The target is a thioredoxin-like fold domain-containing protein from Gammaproteobacteria.

Target sequence: MHAITPLFLAMGWLAAGLLLPGPAAAAETISLSQKPDVVLEHQRMPGNARAQAERRGVIRSVPHLFVYHQDERHSPAFYMNGYRRGFDRQLEMVLGDFRIQRSMAPLQRLLDNAADNNGQTLTPGDLPRRRVVFVLYRSIDCAECDQVTAALDEWLGQRPVFEIVRIEVSVDVELP

Starting minibinder sequence: MVRFERYAGPDPALADDPDEKAYYILSTEFRPDGSIKSEIYFFFATEEDQERFYRFLEEEEREQ

Computed backbone of the complex, before any changes:
């Protein structure tokens, strides 16, 4: 058991503390796993067919980041394969100023391909009602996945109020 | 190196409706050996929004 530093108490004692900016609240992360049959089927696909499948929500590689606006859960606003330094500025711009075409994997399809720790499949209606949904596909020991997570954490920390749902989908399959 | 590609037209991989047009920008980052490091797709409801965002991307690249 490690001693907790008293630094948190110092922030609470300032006379103007009612107006002090606090640390940005961390978004709660929902952890899911891609279903084993989806992972296995994806591994068997030819390489050139896989890019089309990935855009439709059958994920082979990591990281993949899908971002949905609350009013456009039928199609993502933003889709990234791999890690792009600086992607957060482009993401902010597209979420603020642009309408989304209905032509890519709906959020329901991504959720249908995944399950929680109890094997249950979520629907979009099971999610907290927030303005934006992030779905990050990742694996254990993925440096680029960590870079995406770190960039998202930093971006959220720079915006005092931004209501999001964070979902991580593991592509690590447990074979029988 | 980053390359931007604009597309406006039918896209069988993206649409269930054969009359629906896709308006997207694909931003591709290449490694020095020419392989693809990352891809970003931006999807728009209209060509006007696609063009506005393309200009933003060009200005951002120039500033980098």
């Amino acid at each position: 058991m490690h001693a907790i530093t008293p630094l948190f108490l110092a922030m609470g004692w300032l006379a103007a503390g009612l107006l002090l900016p606090g640390p940005a609240a961390a978004a709660e992360t929902i952890s899911l796993s891609q279903k084993p049959d989806v992972v296995l089927e994806h591994q068997r696909m030819p390489g050139n067919a896989r890019a089309q499948a990935e855009r439709r929500g059958v994920i082979r590689s990591v990281p993949h980041l899908f971002v949905y606006h609350q009013d456009e859960r039928h199609s993502p606003a933003f889709y990234m394969n791999g890690y792009r330094r600086g992607f957060d500025r482009q993401l902010e711009m597209v979420l603020g100023d642009f309408r989304i075409q209905r032509s890519m994997a709906p959020l329901q399809r991504l959720l249908d391909n995944a399950a929680d720790n109890n094997g249950q499949t979520l629907t979009p209606g099971d999610l907290p009602r927030r303005r934006v949904v992030f779905v990050l596909y990742r694996s254990i020991d993925c440096a680029e996945c960590d870079q995406v997570t770190a960039a998202l954490d930093e971006w959220l920390g720079q915006r005092p109020v931004f209501e999001i749902v964070r979902i991580e989908v593991s592509v690590d399959v447990e074979l029988p | 190196m980053v390359r931007f590609e604009r597309y406006a037209g039918p896209d069988p991989a993206l649409a269930d409706d054969p009359d629906e047009k896709a308006y997207y920008i694909l931003s591709t980052e290449f490694r020095p050996d020419g392989s693809i490091k990352s891809e970003i797709y931006f999807f728009f409801a209209t060509e006007e929004d696609q063009e506005r965002f393309y200009r933003f991307l060009e200005e951002e690249e120039r500033e980098q």

All structures and effects here are computed rather than measured, with each effect reflecting how a prediction rates the interface.

The first candidate carries Y23→L/I40→W/F44→E, and the predicted effect is strongly negative. In the starting binder, Y23 makes a backbone hydrogen bond to target Q101, I40 lies against target F78, M80 and R84, and F44 rests on target F98. The candidate cannot be placed reliably on the target. Crowding at position 40 or a charge beside F98 could be responsible, but the substitutions cannot be separated. The starting design remains the parent, the best so far.

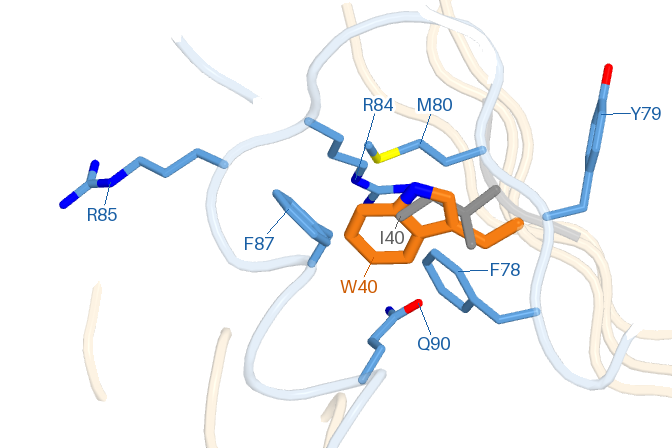
I40→W near target F78, M80 and R84, with the old side chain in gray, the new one in orange and target residues in blue. Dashes in these pictures mark polar contacts in a single prediction; the text goes by what most predictions agree on, which may be fewer bonds.

V2→A/L14→Q/E29→W has a negative predicted effect. The binder's W29 still lies against target R84 but cannot make the glutamate's salt bridge. Q14 only grazes target R102 where leucine packed against S103, and A2 gives up a marginal touch on R84. The lost charge pair and the looser loop contact are both plausible causes.

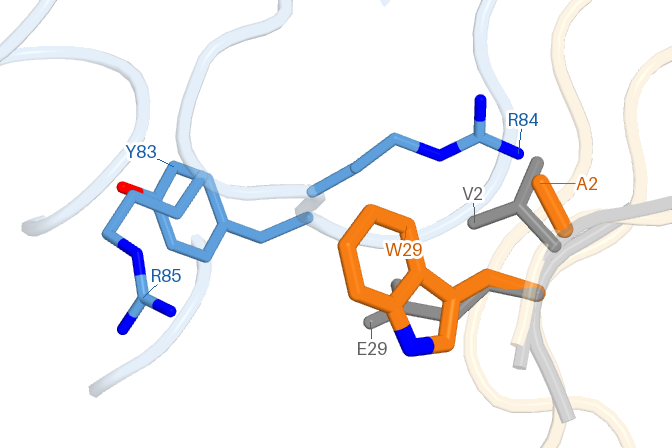
E29→W and V2→A beside target Y83, R84 and R85.

With D49→Y, the prediction is essentially unchanged, and the parent stays. Tyrosine at this binder helix position leans on target F98, as aspartate did, while the binder's R52 loses its contact with F98 and its hydrogen bond to the target D97 backbone. The larger ring seems to bring no net benefit.

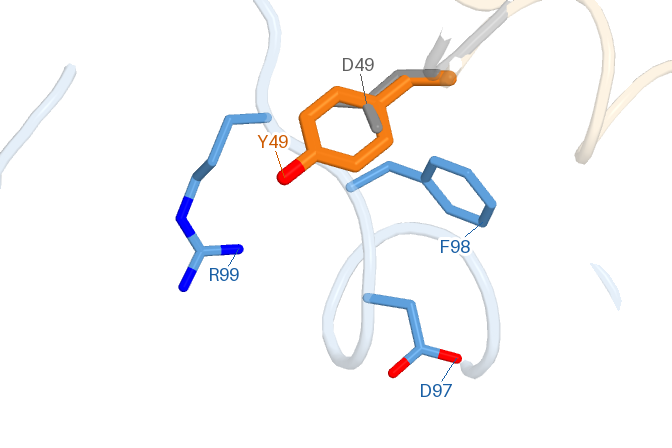
D49→Y alongside target D97, F98 and R99.

F42→P, in the binder's third strand, comes out about neutral and is not kept. The phenylalanine sits against target F78, Q90 and V94, whereas proline only brushes A77 and V94. Meanwhile the binder's F53 picks up target Q90 and its F56 picks up R89, so the helix may be compensating for the missing ring.

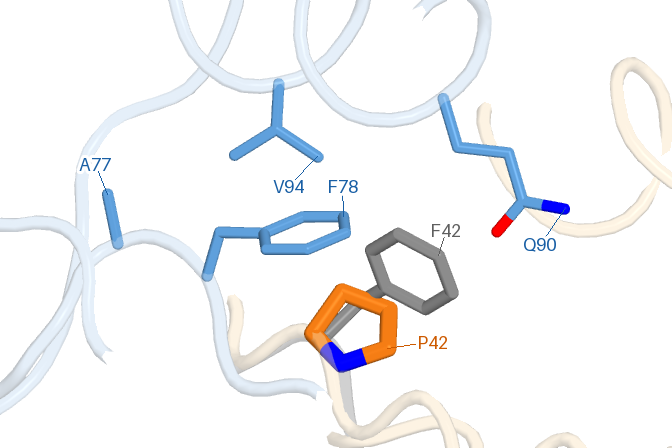
F42→P with target A77, F78, Q90 and V94.

For Y41→V the predicted effect is negligible, leaving the parent in place. Valine preserves both the main-chain hydrogen bond with target Y79 and the packing against it. This suggests that strand pairing and a modest hydrophobic contact are enough here.

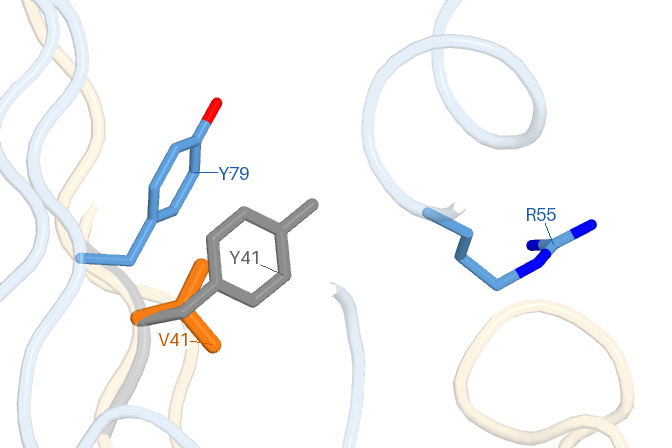
Y41→V near target R55 and Y79.

The substitution F56→L has a positive predicted effect and becomes the parent. On the binder helix, phenylalanine lay against target Q90 and M93, while leucine contacts F98 instead. A smaller hydrophobic side chain with a good helix propensity may let the helix settle more comfortably, though the contacts alone do not establish why it helps.

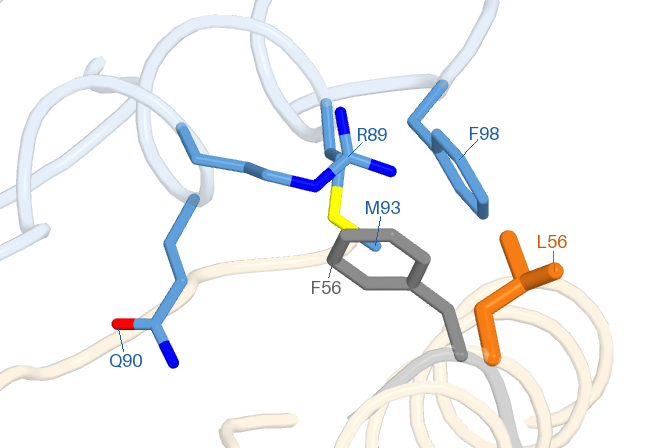
F56→L among target R89, Q90, M93 and F98.

On this parent, A13→P/E39→W/F42→P is predicted to be sharply negative. Beforehand, the binder's A13 only skims the target, E39 bonds to target N81 through both backbone and side chain, and F42 covers target F78, Q90 and V94. No dependable pose emerges for the candidate. A bulky tryptophan and a proline in the same pairing strand may disrupt it, although the loop proline could also contribute.

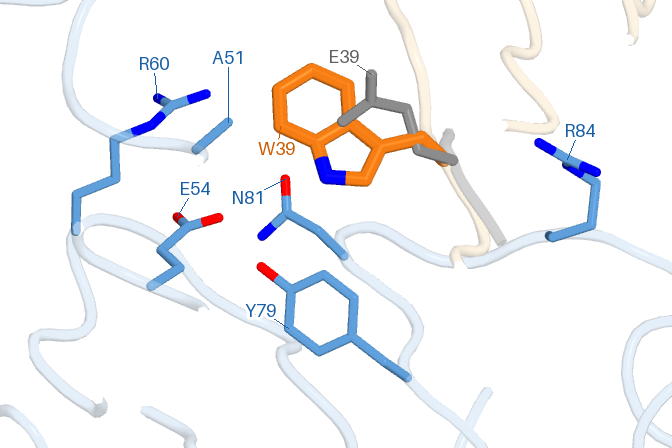
E39→W with target A51, E54, Y79, N81 and R84.

T46→D makes no appreciable difference to the prediction and is dropped. Both residues, in the loop before the binder helix, make only glancing contact with target R99. Putting a carboxylate near an arginine does not guarantee a salt bridge, and none appears here.

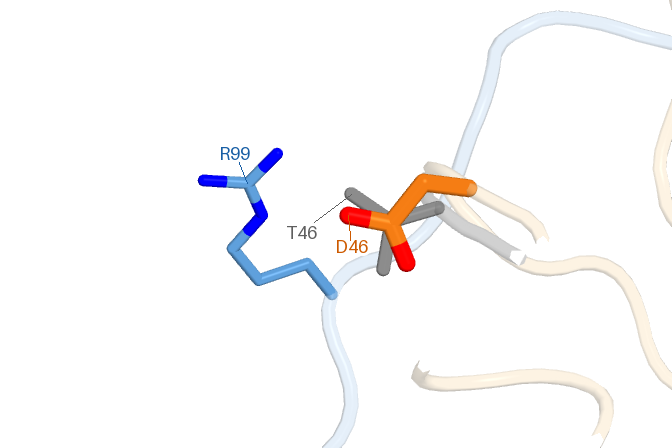
T46→D next to target R99.

F42→P is now made alone in the L56 parent, and its predicted effect is negative. Proline again exchanges packing against target F78, Q90 and V94 for faint contact with A77 and V94. The binder's I40 gains target F87, but the extra helix contacts seen earlier do not appear. Perhaps the ring at 42 is dispensable only while the larger F56 is present, which would make its tolerance a property of the background.

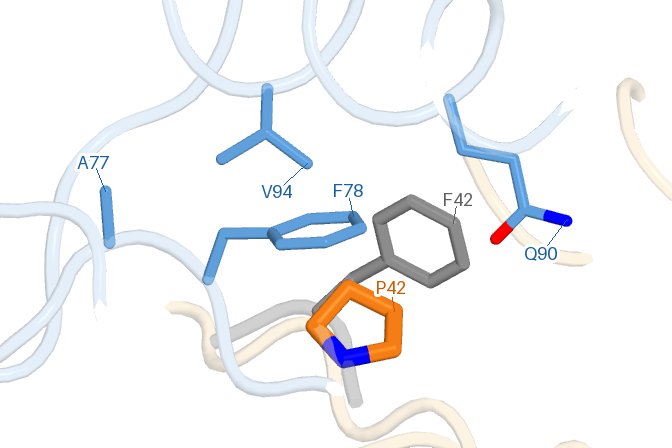
F42→P in the L56 parent, facing target A77, F78, Q90 and V94.

D11→V/L14→F/A22→I gives a positive predicted effect, and all three substitutions pass into the new parent. Where L14 touched target S103, F14 nestles among target E54, F66, Y79 and A105. Neither D11 nor A22 had a persistent contact in the parent, but I22 now packs against target M104 and V11 brushes it.

The surrounding binder loop also gains a main-chain hydrogen bond from A13 to target R55 and a salt bridge from D16 to target R109. Elsewhere, the binder's E39 loses its side-chain bond to target N81, and L56 leaves target F98. An aromatic anchor that steadies the loop is an attractive explanation, but F14 is not tested alone.

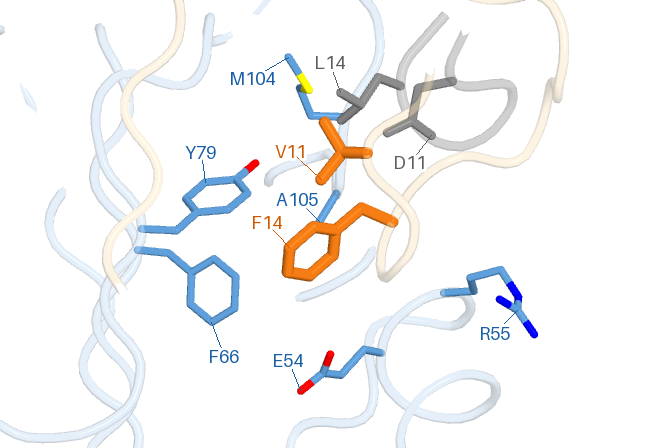
L14→F and D11→V near target E54, F66, Y79, M104 and A105, with the old binder laid onto the new pose.

For K37→V/I40→E/Y41→I, the predicted effect is large and negative. V37 loses the lysine's salt bridge to target E144 and its hydrogen bond to the Y83 backbone. E40 gains a salt bridge with target R84, but holds a carboxylate against F78 and M80, where shedding water is probably costly. I41 keeps the contacts with target Y79, as valine did, making it a less likely cause. The binder loop also loses its bond from A13 to target R55.

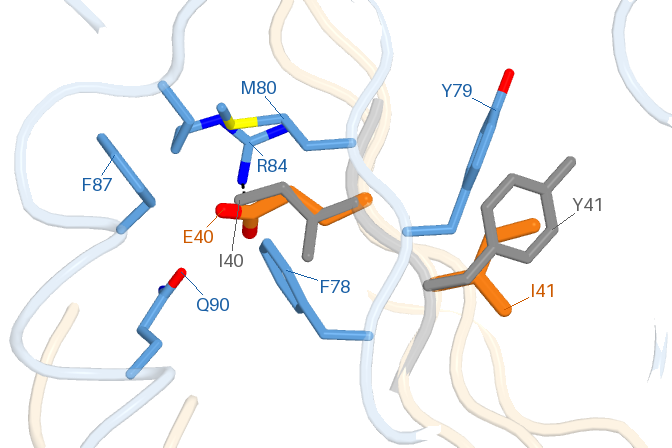
I40→E and Y41→I against target F78, Y79, M80 and R84.

F53→Q is strongly negative in the prediction. The phenylalanine reaches from the binder helix into a hydrophobic patch formed by target M93, V94 and F98, whereas glutamine scarcely reaches M93. Binder L56 also loses M93, and new polar contacts elsewhere do not make up the difference. As a single substitution, this is the cleanest evidence that the patch favors a large nonpolar partner.

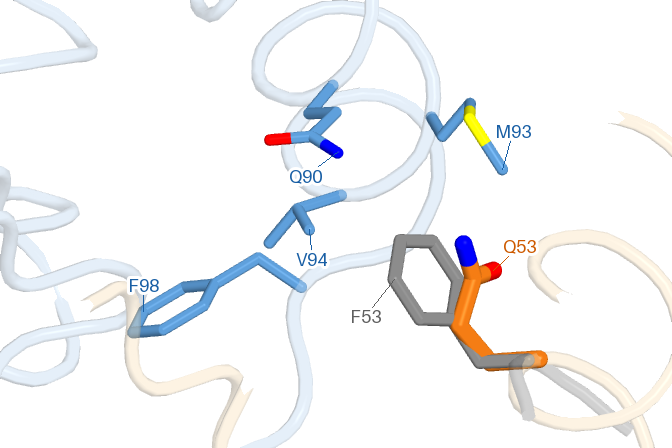
F53→Q facing target Q90, M93, V94 and F98.

The candidate E20→Q/S27→E/S38→W has a markedly negative predicted effect. Both binder serines hydrogen bond to target R84 in the parent. E27 replaces its bonds with a salt bridge to R84 and a hydrogen bond to target Q90, while W38 spreads over target G82, Y83 and R84. Position 20 stays peripheral. Despite these new contacts, binder A13 loses target R55 and F14 loses E54 and Y79, suggesting that the larger residues shift how the binder sits.

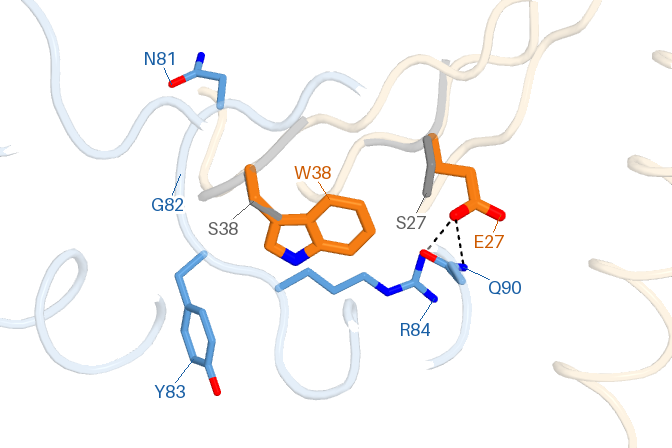
S38→W and S27→E around target G82, Y83, R84 and Q90.

With D16→E/E39→Q/R52→K, the predicted effect is negative. E16 retains the salt bridge to target R109 and adds packing against P106, and K52 stays on target F98. Q39 keeps its backbone pairing with target N81 but forfeits the salt bridge that E39 makes to target R50 in this parent. That loss may matter, as may the rearranged binder loop, where A13 releases target R55 and F14 releases A105.

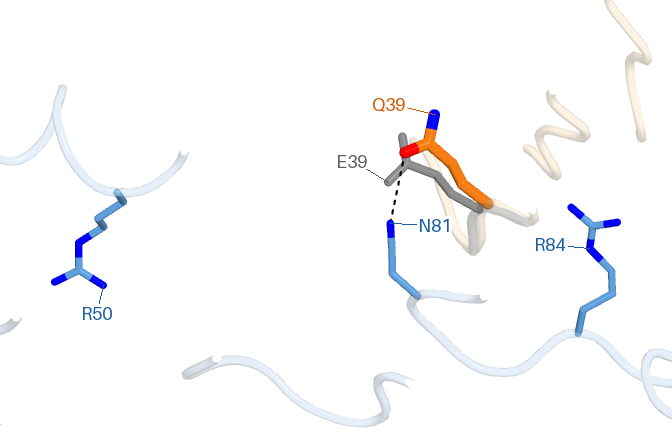
E39→Q with target R50, N81 and R84.

E39→A/Y41→F/R52→A produces a large negative predicted effect. Backbone pairing with target N81 and Y79 survives, and F41 packs much as tyrosine did. However, A39 cannot pair with target R50, A52 no longer reaches target F98, and binder E60 loses its hydrogen bond to target Q90. The two truncations are the likelier causes, implying that strand pairing needs side-chain support.

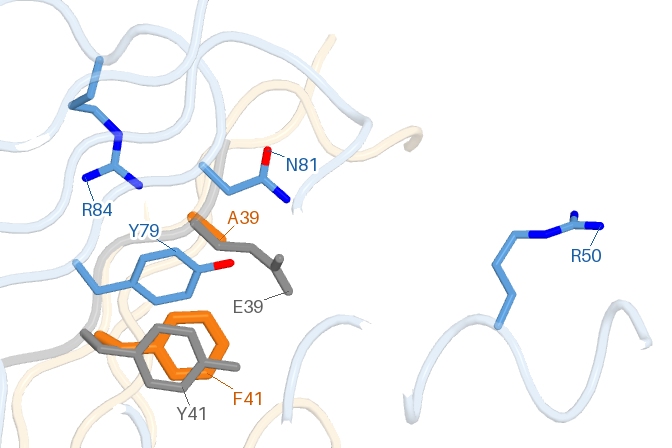
E39→A and Y41→F beside target R50, Y79, N81 and R84.

The prediction for F14→W/S27→Q/D49→R is heavily negative. W14 contacts target Y79, M104 and A105 but not E54 or F66, so the larger ring may fit the site poorly. Q27 trades the serine's bonds to target R84 for one to Q90, and binder S38 loses its bond to R84 too. R49 forms a salt bridge with target D97 but approaches the like-charged R99. Any of the three could contribute.

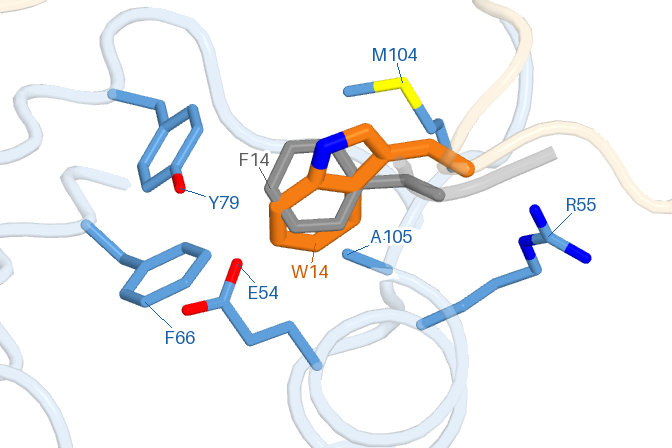
F14→W among target E54, F66, Y79, M104 and A105.

F14→Y/I40→W/F42→P has a severely negative predicted effect. It alters the binder's contact with target F66 and Y79 along with two strand residues that cover target F78, and the resulting pose is too uncertain to interpret. Both candidates containing W40 end this way, which hints at limited room there, but P42 already carries a penalty with L56 and the added hydroxyl at 14 is never isolated.

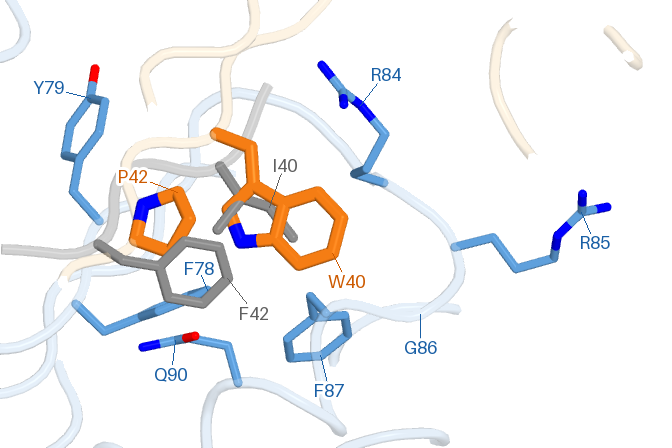
I40→W and F42→P near target F78, R84, F87 and Q90.

The best design overall carries D11→V/L14→F/A22→I/F56→L. Its predicted effect relative to the start is strongly positive, and its interface is modelled with confidence.

Final sequence: MVRFERYAGPVPAFADDPDEKIYYILSTEFRPDGSIKSEIYFFFATEEDQERFYRLLEEEEREQ

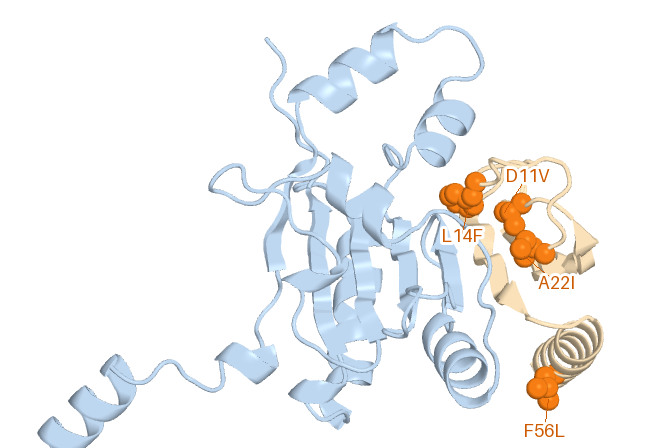
The whole final complex, with the target in pale blue, the binder in pale orange and side chains that differ from the start as orange spheres.

The predictions favor a binder whose third strand pairs with target Y79 and N81 through the backbone at positions 41 and 39. Position 41 accepts tyrosine or valine, while I40 and F42 supply nonpolar cover for target F78. On the binder helix, they favor a large hydrophobic residue at 53 against target M93, V94 and F98, and leucine over phenylalanine at 56. Binder F44, D49 and R52 further surround F98. Phenylalanine at 14, against target F66 and Y79, is favored as a group with the hydrophobic V11 and I22 near target M104.

Around this packing, the favored design keeps small hydrogen-bonding serines at 27 and 38 beside target R84. Its acidic D16, E29, E39 and E60 meet target R109, R84, R50 and R89 respectively, and its K37 meets target E144, though none of these pairs is tested alone.

The clearest things to avoid are a polar residue such as glutamine at 53 and, once L56 is present, proline at 42. Less directly, the combined substitutions argue against bulk or charge at 40, larger residues at 27 and 38, tryptophan at 14, and removing the peripheral salt bridges. Several candidates gain a new salt bridge yet fare far worse, so the predictions favor preserving the overall fit over adding a local contact.